Engineer: The target is an SCP-2 sterol transfer family protein from Micromonospora: MTATSAFFDRLTVAGQDPRFSKVCGSVRFDIRDGDHLDQWLLDIDHGRMRVTRSGAPATTVIMVSARVADAMARGEVNGLAAITRGEILVDGDLGLALRIGRLFPREPEPPEHGGRDDGRDAARNDGPDGGG

The starting antibody Fv, numbered sequentially along each chain, is: VH: EVKLHQSGAELVNPGASVKISCKAPGYTFNSNRVEWVKQRPGHGLEWIGEIITANGNTNYNEKFKDKATFTADTSSNTAYMQLSSLTSDDSAVYYCAKFSFEYWGQGTTVTVSS VL: DIELTQSPSSMYASLGERVTITCKASQDISKNLNWFQQKPGKSPKTLIYHASQLSDGVPSRFSGSGSGQDYSLIISSLEFEDMGIYYCLQNKQYPLTFGGGTKLELK

Analyst: All structures and outcomes here are computed predictions, with no experimental check.

Engineer: Does changing heavy-chain tyrosine 103 to lysine gain or lose affinity compared with the starting design?

Analyst: Neither; predicted affinity is conserved. Tyrosine hydrogen-bonds to target Asp45 and Arg48, whereas lysine loses those bonds and brings positive charge near Arg48. A new hydrogen bond from heavy-chain Ser31 to target Thr59 may compensate. The starting sequence remains the working design.

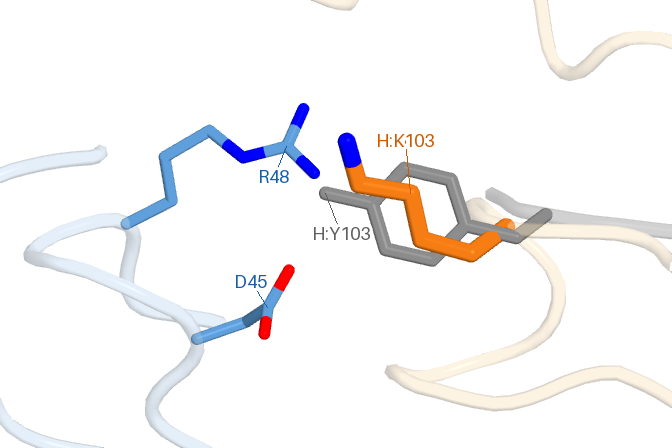
Heavy-chain tyrosine 103 to lysine beside target Asp45 and Arg48, with the old side chain gray, the new one orange and target residues blue. Each close-up shows one of several predicted models, with close polar atoms joined by dashes; a bond that most other predictions lack is treated as absent in the text.

Engineer: Tell me whether heavy-chain serine 31 to tyrosine, with light-chain tyrosine 49 to isoleucine, gains or loses affinity.

Analyst: It loses a great deal of predicted affinity. Ser31 only grazed the target, while Tyr49, a framework residue, lay against target Arg50. The mutant has no reliable modelled placement, so its contacts cannot tell us which substitution matters.

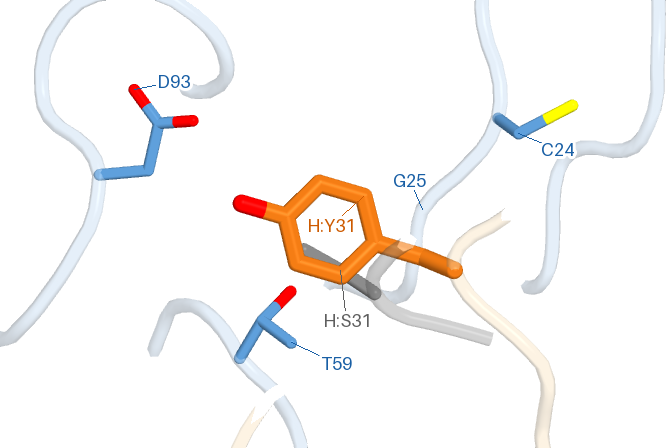
Heavy-chain serine 31 to tyrosine, with target Cys24, Gly25, Thr59 and Asp93.

Engineer: Does light-chain tyrosine 49 to alanine, with light-chain aspartate 56 to threonine, strengthen or weaken the complex?

Analyst: It weakens the predicted complex sharply, and again the docking is uncertain. Asp56 only brushed target Arg48. Both this mutant and the previous one remove the ring against target Arg50, which casts suspicion on losing Tyr49 without isolating it.

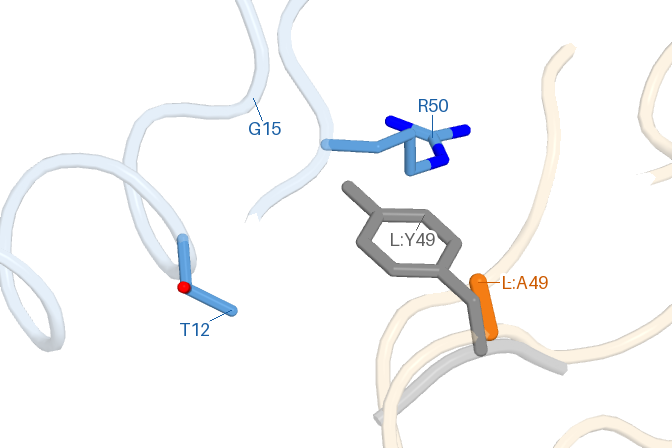
Light-chain tyrosine 49 to alanine, with target Thr12, Gly15 and Arg50.

Engineer: Could heavy-chain serine 100 to glutamine, with light-chain asparagine 32 to glutamine, cost the binder some grip?

Analyst: No, the predicted grip tightens. Heavy-chain Gln100 keeps serine's contact with target Arg50 and adds a hydrogen bond to Asp43. Light-chain Gln32 still meets target Arg53, now bonding to its backbone and touching Thr52 too. Longer polar side chains probably reach partners the shorter ones missed, though the credit cannot be divided. Both enter the working design.

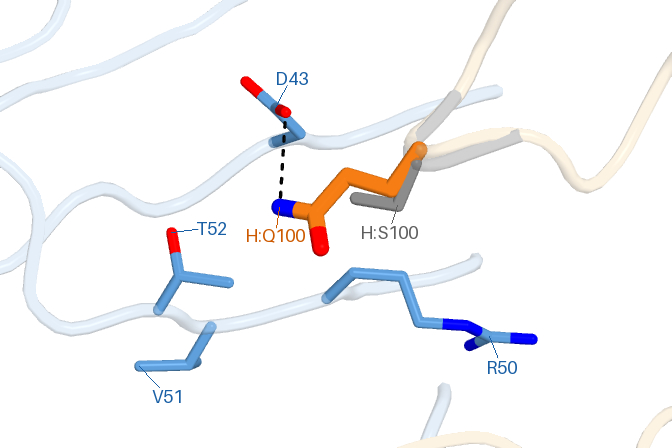
Heavy-chain serine 100 to glutamine, with target Asp43, Arg50, Val51 and Thr52.

Engineer: How does binding shift, if at all, with heavy-chain glutamate 50 to leucine and light-chain lysine 92 to arginine?

Analyst: Predicted binding shifts upward. Glu50 skimmed target Ala56 and Pro57, and leucine makes no consistent contact. Arg92 hydrogen-bonds to the backbone of target Arg53, which lysine scarcely reached, despite their like charges. That bond could help, as could removing a charge beside a nonpolar loop. Both substitutions are kept.

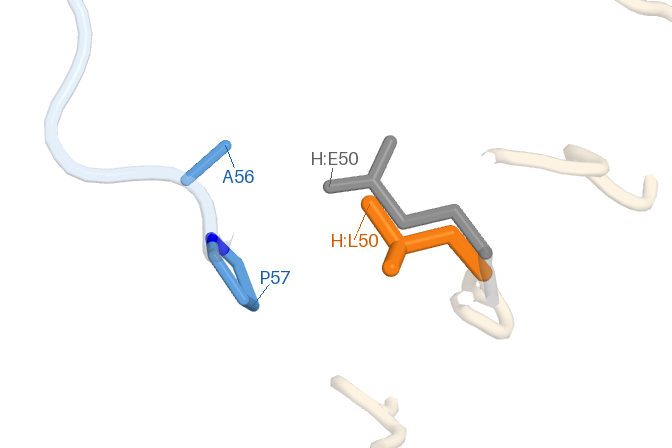
Heavy-chain glutamate 50 to leucine, with target Ala56 and Pro57.

Engineer: Compared with the working design, does heavy-chain glutamate 102 to phenylalanine gain or lose affinity?

Analyst: It loses predicted affinity. Glutamate forms salt bridges with target Arg48 and Arg50. Phenylalanine still rests against Arg50 but cannot offset either charge, and the bridge from light-chain Asp56 to target Arg48 also disappears. These arginines seem to want an acidic partner.

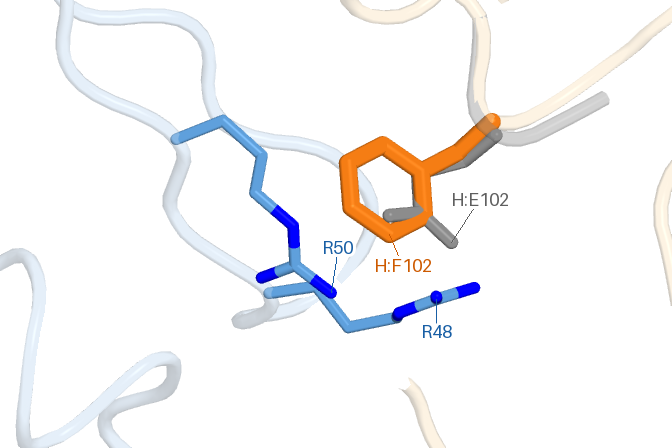
Heavy-chain glutamate 102 to phenylalanine, with target Arg48 and Arg50.

Engineer: Tell me whether heavy-chain asparagine 57 to leucine gains or loses affinity.

Analyst: It gains predicted affinity and is carried forward. Neither side chain in this CDR-H2 position holds a contact with the target. Elsewhere, heavy-chain Tyr27 gains a hydrogen bond to target Asp45 and heavy-chain Arg33 meets target Leu41, so the effect may be indirect.

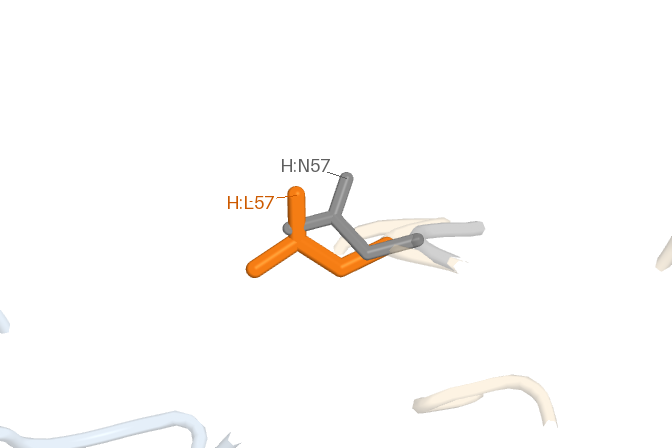
Heavy-chain asparagine 57 to leucine, with no target residue near enough to draw.

Engineer: Does heavy-chain threonine 53 to proline strengthen or weaken the complex?

Analyst: It strengthens the modelled complex and joins the working design. Again, neither residue has a lasting target contact. Heavy-chain Thr28 now touches target Cys24, and heavy-chain Arg33 trades target Leu41 for Pro57. Proline restricts the backbone and may steady CDR-H2, but the contacts do not establish that.

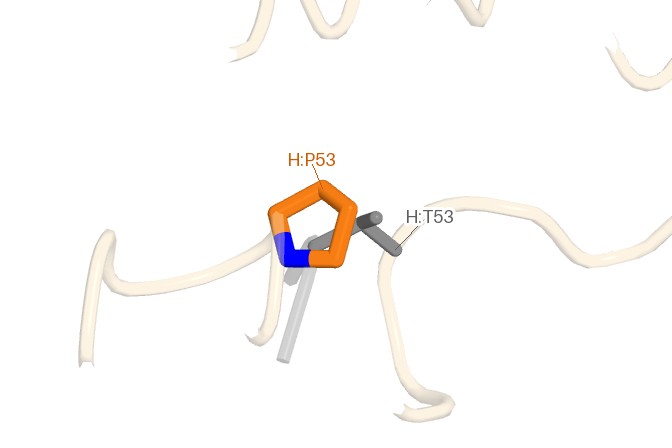
Heavy-chain threonine 53 to proline, with no target residue near enough to draw.

Engineer: Could heavy-chain isoleucine 52 to leucine, with heavy-chain tyrosine 103 to proline, cost some grip?

Analyst: Yes, the predicted grip loosens greatly. Position 52 slides from target Pro57 and Ala58 to Ala58 and Thr59. Pro103 gives up tyrosine's bonds to target Asp45 and Arg48, and heavy-chain Gln100 loses its bond to the target Arg50 backbone. Since lysine was tolerated at 103, proline may distort CDR-H3, although this pair cannot prove it.

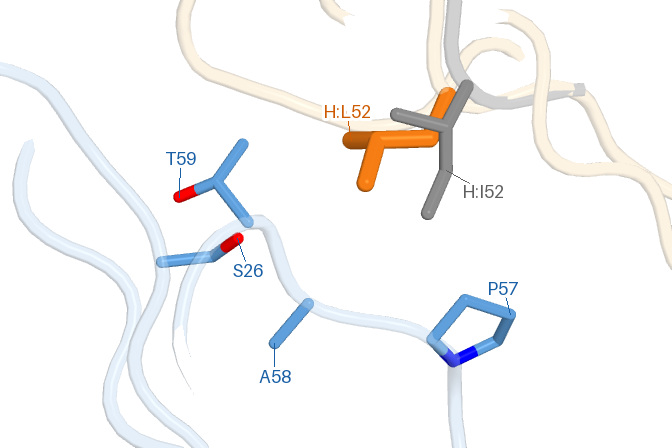
Heavy-chain isoleucine 52 to leucine, with target Ser26, Pro57, Ala58 and Thr59.

Engineer: Can you tell me how binding shifts with heavy-chain arginine 33 to glutamate and light-chain tyrosine 94 to tryptophan?

Analyst: Predicted binding shifts far downward. Arg33 forms a salt bridge with target Asp43, whereas glutamate sets one negative charge beside another. Trp94 touches target Ala56 and Pro57 just as tyrosine did, making the charge reversal the likelier cause.

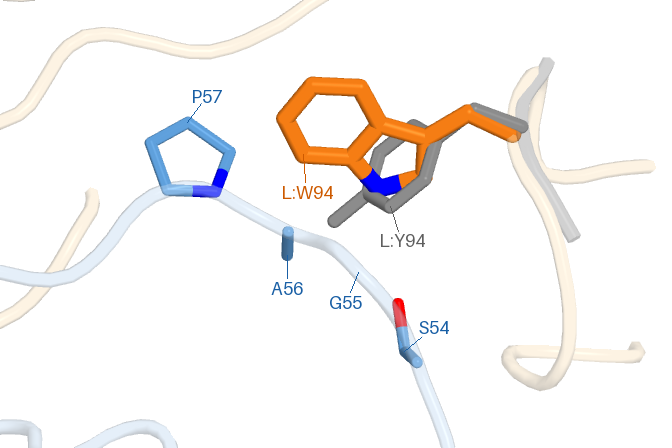
Light-chain tyrosine 94 to tryptophan, with target Ser54, Gly55, Ala56 and Pro57.

Engineer: Does heavy-chain phenylalanine 99 to tryptophan gain or lose affinity against the working design?

Analyst: It loses predicted affinity heavily. Both rings cover target Asp43 to Asp45 and Arg48 to Arg50. With tryptophan, however, heavy-chain Gln100 loses its bond to the target Arg50 backbone, and CDR-H1 contacts rearrange. The larger ring probably displaces its neighbours.

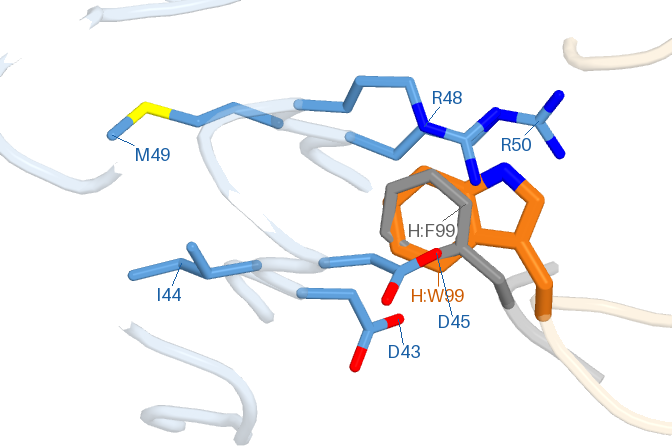
Heavy-chain phenylalanine 99 to tryptophan, with target Asp43, Ile44, Asp45, Arg48, Met49 and Arg50.

Engineer: Tell me whether heavy-chain asparagine 32 to alanine, with light-chain tyrosine 49 to aspartate, gains or loses affinity.

Analyst: Predicted affinity falls steeply. Ala32 loses asparagine's faint contacts, while Asp49 replaces ring packing on target Arg50 with a salt bridge. The binder also repositions, and contacts with target Ser26, Thr52 and Pro57 are lost. A complementary charge may not replace the ring's shape, though either substitution could be responsible.

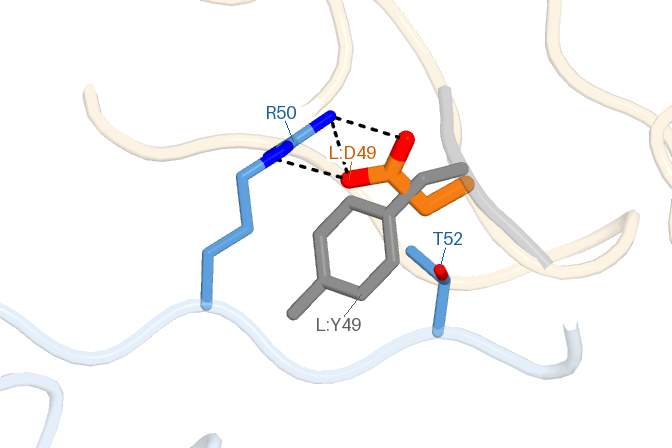
Light-chain tyrosine 49 to aspartate, with target Arg50 and Thr52 and the old binder overlaid on the new pose.

Engineer: Does heavy-chain arginine 33 to leucine strengthen or weaken the complex?

Analyst: It weakens the predicted complex considerably. Leucine forfeits the salt bridge to target Asp43 and only skims Leu41, Ala56 and Pro57. No repulsion is introduced this time, suggesting that arginine's charge and reach are valuable in themselves.

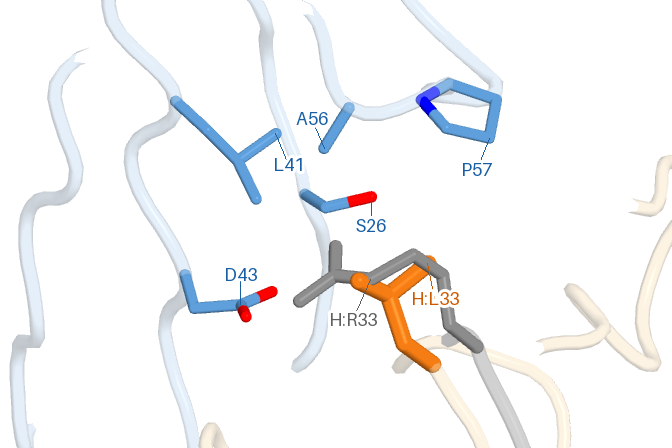
Heavy-chain arginine 33 to leucine, with target Ser26, Leu41, Asp43, Ala56 and Pro57.

Engineer: Could heavy-chain phenylalanine 99 to aspartate, with light-chain arginine 92 to isoleucine, cost some grip?

Analyst: Yes, the predicted grip is much looser, and no dependable binding arrangement emerges. Aspartate would put a small acid where a ring lay beside target Asp43 and Asp45. Isoleucine's side chain cannot reproduce the bond to the target Arg53 backbone. Either could contribute.

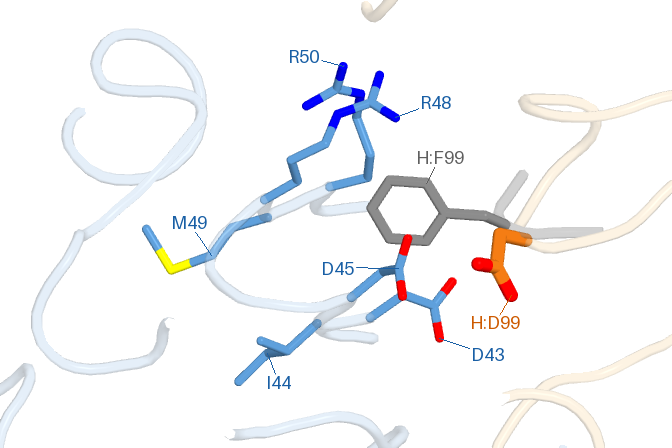
Heavy-chain phenylalanine 99 to aspartate, overlaid on the earlier pose, with target Asp43 to Asp45 and Arg48 to Arg50.

Engineer: How does binding shift, if at all, with heavy-chain tyrosine 103 to arginine and light-chain aspartate 56 to glutamine?

Analyst: Predicted binding hardly shifts, so the working design stays. Arg103 replaces tyrosine's hydrogen bonds with a salt bridge to target Asp45, while approaching the like-charged Arg48. Gln56 loses aspartate's bridge to that same target arginine. The gains and losses may cancel.

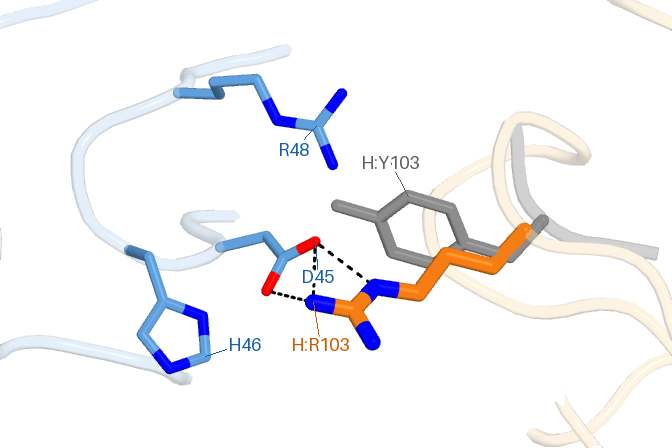
Heavy-chain tyrosine 103 to arginine, with target Asp45, His46 and Arg48.

Engineer: Compared with the working design, does heavy-chain glutamine 100 to phenylalanine gain or lose affinity?

Analyst: It loses much of its predicted affinity. Glutamine hydrogen-bonds to target Asp43, Thr52 and the Arg50 backbone. Phenylalanine merely rests on Thr52, and light-chain Arg92 loses its bond to target Arg53. This spot appears to need polar groups rather than bulk.

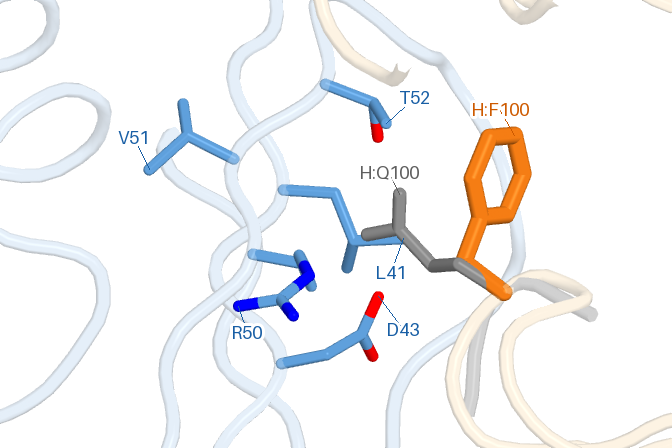
Heavy-chain glutamine 100 to phenylalanine, with target Leu41, Asp43, Arg50, Val51 and Thr52.

Engineer: Tell me whether heavy-chain isoleucine 52 to leucine, on its own, gains or loses affinity.

Analyst: Neither; predicted affinity is essentially unchanged, and isoleucine stays. Leucine preserves the contacts with target Pro57 and Ala58 and adds Thr59. That points to Pro103, alone or in combination, as the source of the earlier pair's loss.

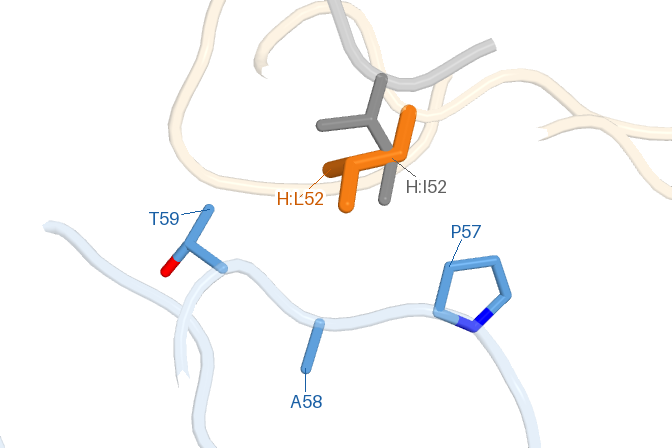
Heavy-chain isoleucine 52 to leucine, with target Pro57, Ala58 and Thr59.

Engineer: Which design comes out best overall?

Analyst: The working design, with heavy-chain Leu50, Pro53, Leu57 and Gln100 and light-chain Gln32 and Arg92. It is predicted to bind far better than the start, through a confidently modelled interface: VH: EVKLHQSGAELVNPGASVKISCKAPGYTFNSNRVEWVKQRPGHGLEWIGLIIPANGLTNYNEKFKDKATFTADTSSNTAYMQLSSLTSDDSAVYYCAKFQFEYWGQGTTVTVSS VL: DIELTQSPSSMYASLGERVTITCKASQDISKQLNWFQQKPGKSPKTLIYHASQLSDGVPSRFSGSGSGQDYSLIISSLEFEDMGIYYCLQNRQYPLTFGGGTKLELK

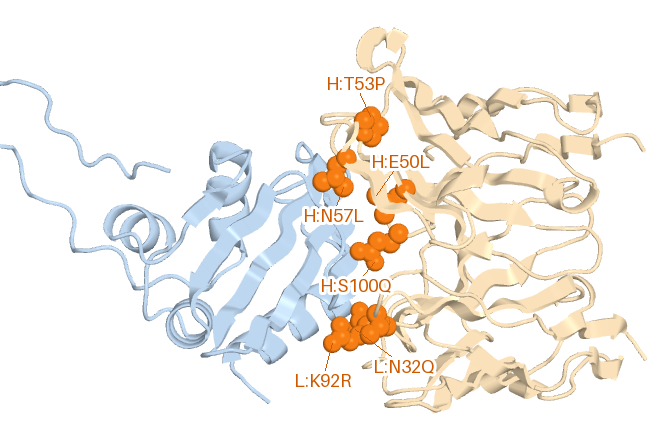
The final complex, with the target pale blue, the binder pale orange and side chains that differ from the start as orange spheres.

Engineer: What does this target want from a binder?

Analyst: The predictions favor matched charges and hydrogen bonds around a well-fitted ring. On the heavy chain, that means Phe99 over the target strands carrying Asp43 to Arg50, Arg33 facing target Asp43, Glu102 facing target Arg48 and Arg50, and Gln100 bonding across those strands. Position 52 accepts isoleucine or leucine against target Pro57 and Ala58, and 103 tolerates tyrosine or a long basic residue. Leu57 and Pro53 are favored without touching the target.

On the light chain, they favor keeping Tyr49 against target Arg50, with Gln32 and Arg92 reaching the target Arg53 backbone, though all three were changed only in pairs.

They argue against enlarging heavy-chain Phe99, making heavy-chain 33, 100 or 102 nonpolar and, less certainly, placing an acid at heavy-chain 33 or 99 or a proline at 103.